The target was a DUF4440 domain-containing protein from Phyllobacteriaceae.

Target sequence: MRKETMSGFSEFMKIREAAAEAFTRGKTGEVVALSTSQEPASFFGPDGNILRGAAGVRSAYDEGGSQFGAGGDSRFEIVHAAEGGDIAYWAGVQEAVVEIGGRRVAMSLRVTELFRRENGEWKLVHRHADALRTDE

Starting nanobody, numbered sequentially along the chain: EVQLVESGGGLVQPGGSLRLSCVGSGRVISINPVGWYRQAPGQEPEFLARIIVFGGTEYADSVKGRFTISRDLAKSTVYLQMDYLKPEDTAVYYCNALNGKRGEEAWGQGTQVTVSS

Nothing was measured in the laboratory; all structures and outcomes here are a model's predictions.

The first step was I31T in the binder's CDR1, where isoleucine rested against A60 and E63 of a target helix. The model rated the mutant less likely to bind, so the starting design remained the current lead. Threonine only grazed target E63 and G64, suggesting that the smaller, more polar side chain could not replace the lost packing in this pose.

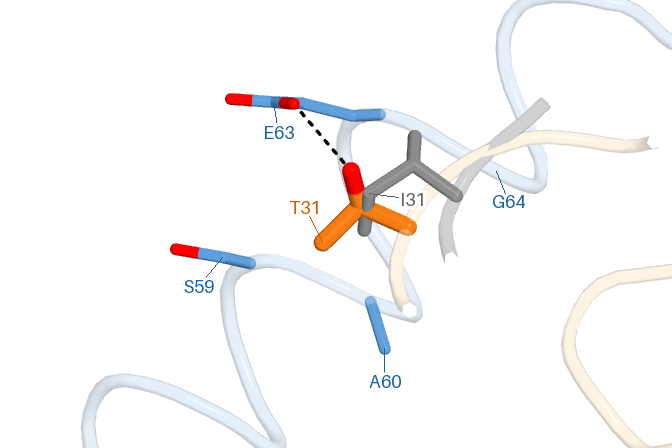
I31T near target S59, A60, E63 and G64, with the old side chain gray, the new one orange and target residues blue. These views use one predicted model apiece and draw its polar contacts as dashes; the description keeps to bonds found in a majority of the models.

Next came F54L in CDR2, whose phenylalanine sat among target F23, F43, A60 and Y61. Binding was predicted to be less likely, and the mutation was dropped. Leucine reached the same residues, but perhaps filled this largely aromatic pocket less well in the starting pose. Binder E58 also stopped packing against target R103.

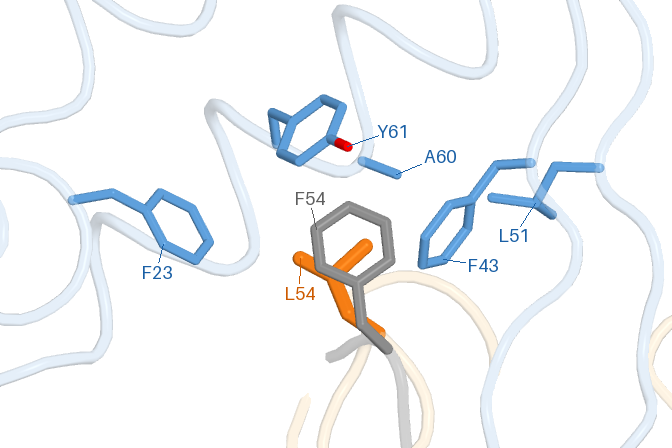
F54L among target F23, F43, L51, A60 and Y61.

The third step was G55I/N99L. Binder G55 in CDR2 had only brushed target P46 and D47, and N99 in CDR3 had scarcely met target Q67. By the model, the double mutant was more likely to bind, and it became the current lead. The pose shifted, and I55 settled against target F68, V98 and M107, while L99 found no consistent partner. Covering that hydrophobic patch was a plausible benefit, but neither mutation was tested alone.

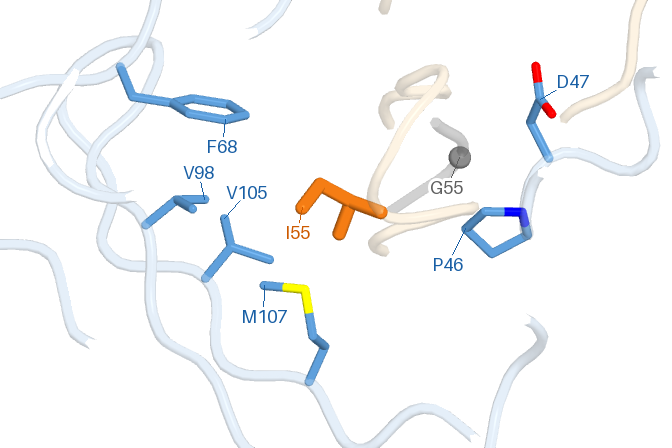
G55I beside target P46, D47, F68, V98, V105 and M107.

E58V replaced a CDR2 glutamate that lay against target R103 and V105 and formed a salt bridge with the arginine. The predicted chance of binding was about the same, and glutamate stayed. Valine retained only the V105 contact. Exposed salt bridges compete with water, so nonpolar packing may have been a fair exchange.

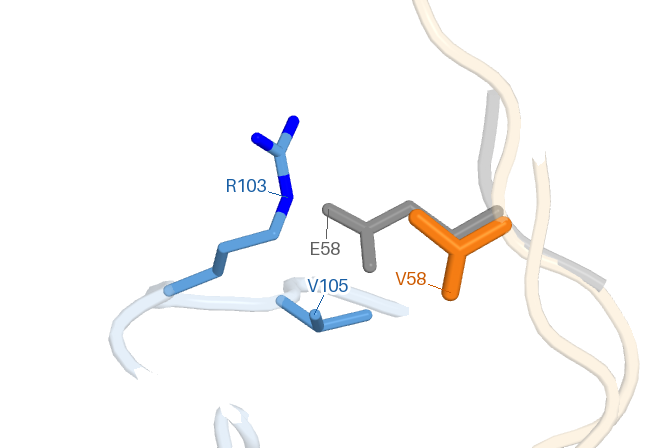
E58V next to target R103 and V105.

R50S changed a CDR2 arginine whose positive charge was close to that of target R103. The model found binding about as likely as before, and the current lead stood. Serine formed a hydrogen bond to R103. Since trading a like-charge pairing for this bond made little difference, the repulsion had probably cost little.

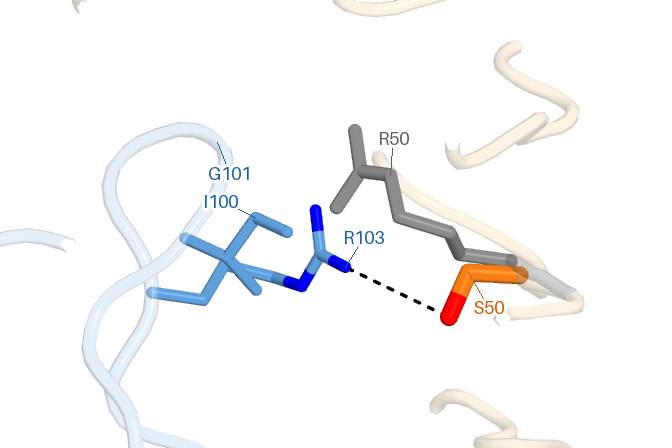
R50S near target I100, G101 and R103.

The sixth step, F54G, removed the binder ring that now touched target F23, F43, A60, Y61 and G64. This design was far less likely to bind, by the model, and was discarded. Glycine made only glancing contact with target F43 and P46, and binder I55 came away from target V98. The likely cost was an unfilled hydrophobic pocket, perhaps compounded by a floppier loop.

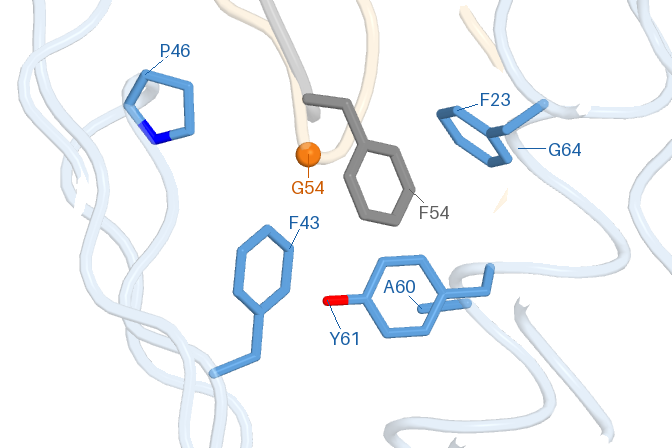
F54G among target F23, F43, P46, A60, Y61 and G64.

In CDR3, G100S added a side chain where glycine skimmed target S66 and Q67. The modelled likelihood of binding hardly moved, and the mutation was not kept. S100 made a backbone hydrogen bond with Q67. Glycine had made such a bond in the starting design, so serine probably offered little that was new.

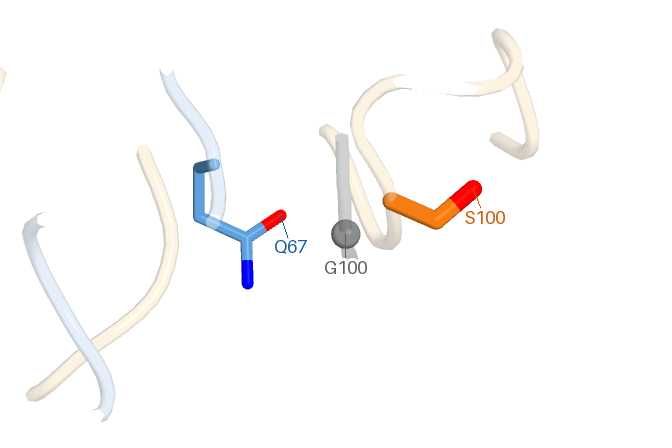
G100S beside target Q67.

F54L was then tried on the G55I/N99L background, again replacing the ring held by target F23, F43, A60, Y61 and now G64. This time the model judged binding about equally likely, and phenylalanine was retained. Leucine kept all those partners except G64, while binder I52 gained packing against target F68 and V105. Those gains may have compensated for the smaller side chain.

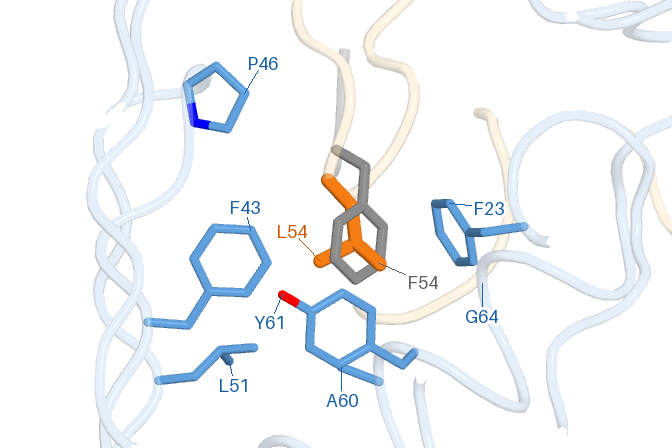
F54L surrounded by target F23, F43, P46, L51, A60, Y61 and G64.

The ninth step was P33Y, at a CDR1 proline nestled against target Q67 and I100. The prediction was that binding had become less likely, so proline stayed. Tyrosine held on to I100 alone, and packing was also lost between binder F47 and target R103 and between binder E58 and target V105. The bulky ring may have disturbed the surrounding fit.

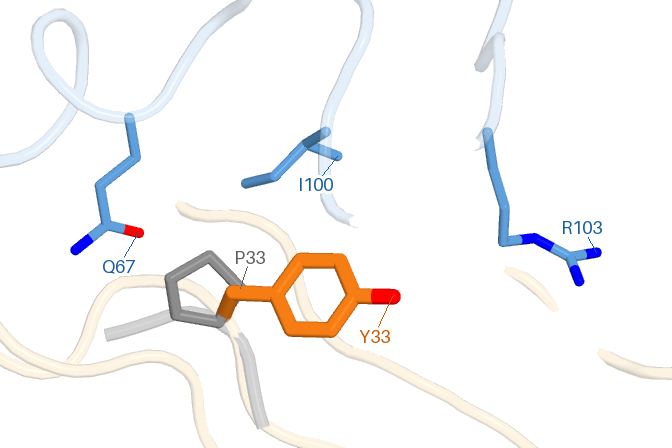
P33Y near target Q67, I100 and R103.

I31T then returned, in a binder whose I31 leaned only on target E63. The model now rated the mutant more likely to bind, and it became the current lead. T31 packed against target A60 and E63, and its backbone hydrogen-bonded to that of G64. Binder I52 also gained target F68 and V105. The earlier shift in pose may have let threonine sit closer to the helix, which would explain the opposite outcome from the first step.

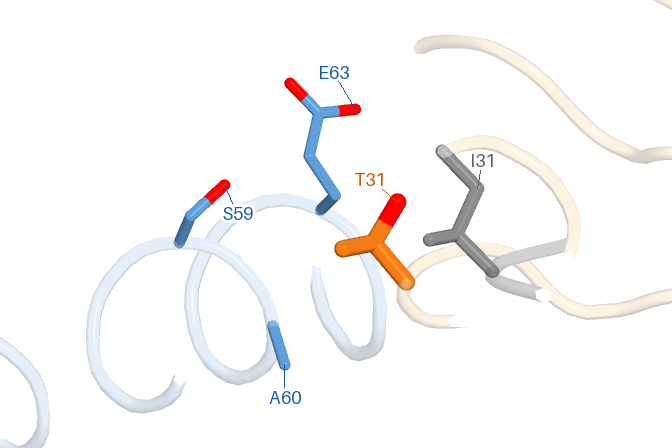
I31T alongside target S59, A60 and E63.

With T31 in place, P33Y was repeated, the proline still resting on target Q67 and I100. Again the design was computed to be less likely to bind and was set aside. Tyrosine packed against target G64, Q67, F68 and I100 and hydrogen-bonded to the G64 backbone, but binder T31 lost its hold on A60, E63 and G64. The ring apparently gained its contacts at its neighbor's expense.

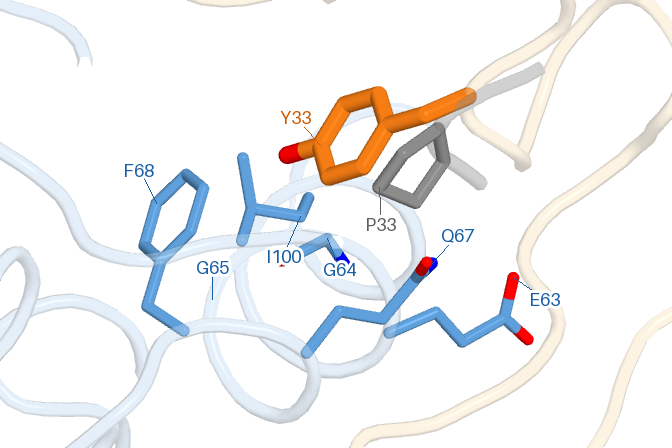
P33Y among target E63, G64, G65, Q67, F68 and I100.

G56R put a long, charged side chain in CDR2, where glycine had lightly touched target P46 and M107. Binding became far less likely in the model, and the current lead was unchanged. Arginine lay on target V105 and hydrogen-bonded to the A106 backbone, but the pose moved. Binder T31 lost target A60 and G64, and binder F47 lost target R103. Making room for arginine probably displaced more useful contacts.

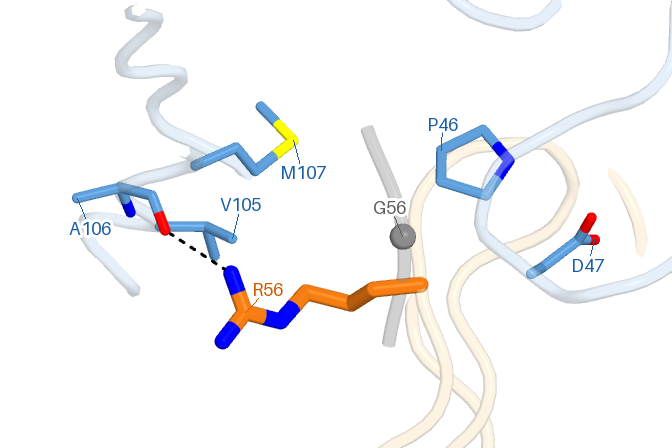
G56R beside target P46, D47, V105, A106 and M107.

The next step, V53W, enlarged a CDR2 valine that had only marginal contact with target F43 and P46. The mutant was less likely to bind, by the model, and was not carried forward. Tryptophan reached target F43, D47, L51 and A60, yet binder T31 again lost target A60 and G64, and binder I52 lost target F68. The large ring may have wedged its neighbors away from the surface.

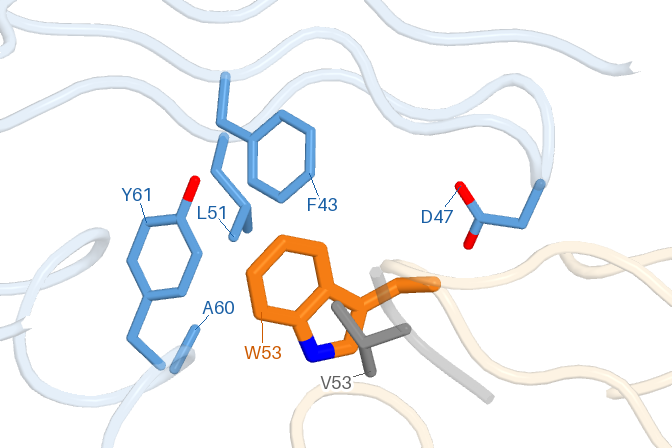
V53W among target F43, D47, L51, A60 and Y61.

L98T altered a CDR3 leucine that packed against target Q67 and I100 and made a backbone hydrogen bond with Q67. The model rated binding far less likely, so leucine remained. Threonine kept only I100, and binder T31 once more parted from target A60 and G64. Leucine's longer, nonpolar side chain probably helped brace the binder against this loop.

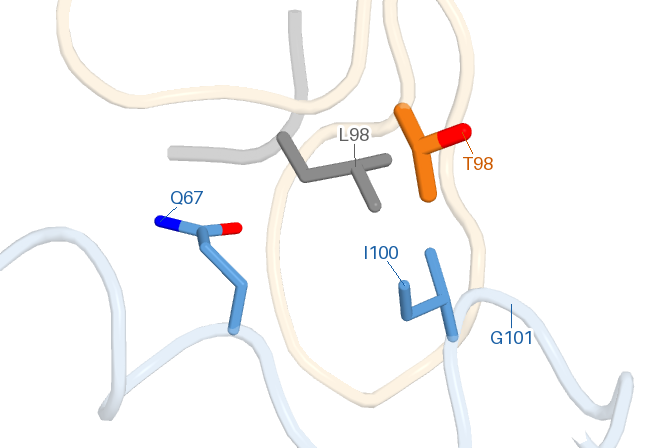
L98T near target Q67, I100 and G101.

P33I/V53I changed both the binder proline on target Q67 and I100 and the valine at the edge of target F43 and P46. The pair was predicted to make binding less likely and was dropped. I33 kept proline's partners and added target F68, and I53 met target G64, while binder L98 lost target I100. Crowding or the loss of proline's rigidity could have been responsible, but the two mutations' effects could not be separated.

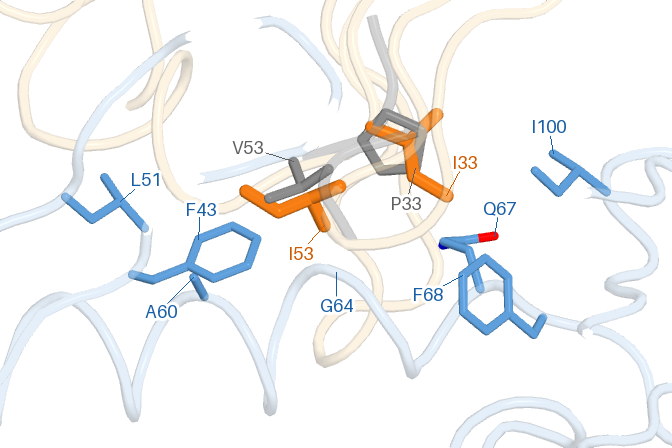
P33I/V53I with target F43, L51, A60, G64, Q67, F68 and I100.

E58D shortened the binder glutamate that packed against target R103 and V105 and paired with the arginine's charge. By the model, this design was more likely to bind, and it became the current lead. Aspartate preserved the salt bridge and the V105 contact. Binder Y59 gained a backbone hydrogen bond with R103, binder R50 packed against target I100, and binder K101 formed a salt bridge with target D62, though binder I55 left target M107. Given that valine had matched glutamate earlier, the benefit probably came from a closer fit rather than from charge alone.

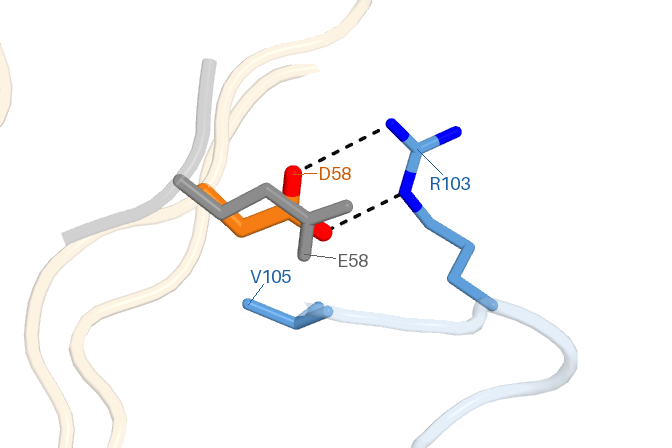
E58D next to target R103 and V105.

The best design overall carried I31T/G55I/E58D/N99L. It was predicted to be far more likely to bind than the starting nanobody, with a confidently modelled interface.

Final sequence: EVQLVESGGGLVQPGGSLRLSCVGSGRVISTNPVGWYRQAPGQEPEFLARIIVFIGTDYADSVKGRFTISRDLAKSTVYLQMDYLKPEDTAVYYCNALLGKRGEEAWGQGTQVTVSS

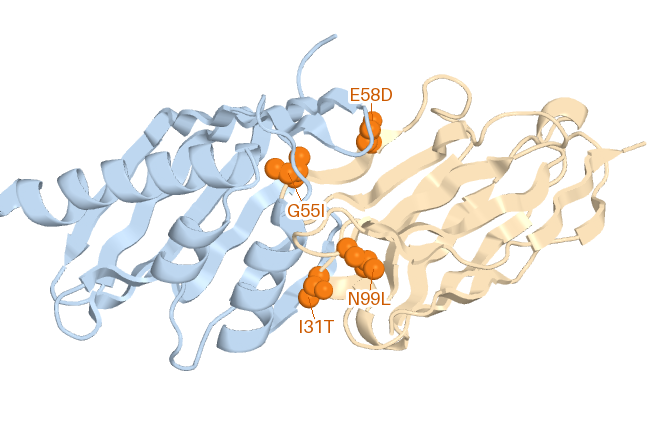
The whole final complex, with the target pale blue, the binder pale orange and the side chains that differ from the start as orange spheres.

For this target, the predictions favored a substantial hydrophobic side chain at binder position 54, filling the pocket of target F23, F43, A60 and Y61. Phenylalanine served throughout, whereas leucine matched it in only one background. They also favored leucine at 98 against target Q67 and I100, proline at 33 beside I100, and isoleucines at 52 and 55 on the patch around target F68, V98 and V105, although I55 arrived only together with L99. Around this core, they preferred small polar residues: threonine at 31 against the target helix, once the pose had shifted, and aspartate at 58 facing target R103. Binder positions 50 and 100 tolerated serine without benefit.

The predictions argued against stripping the side chain from binder position 54, making 98 smaller and polar, or placing bulky residues at 33, 53 or 56. Those larger side chains often made new contacts, but each time the binder gave up others elsewhere.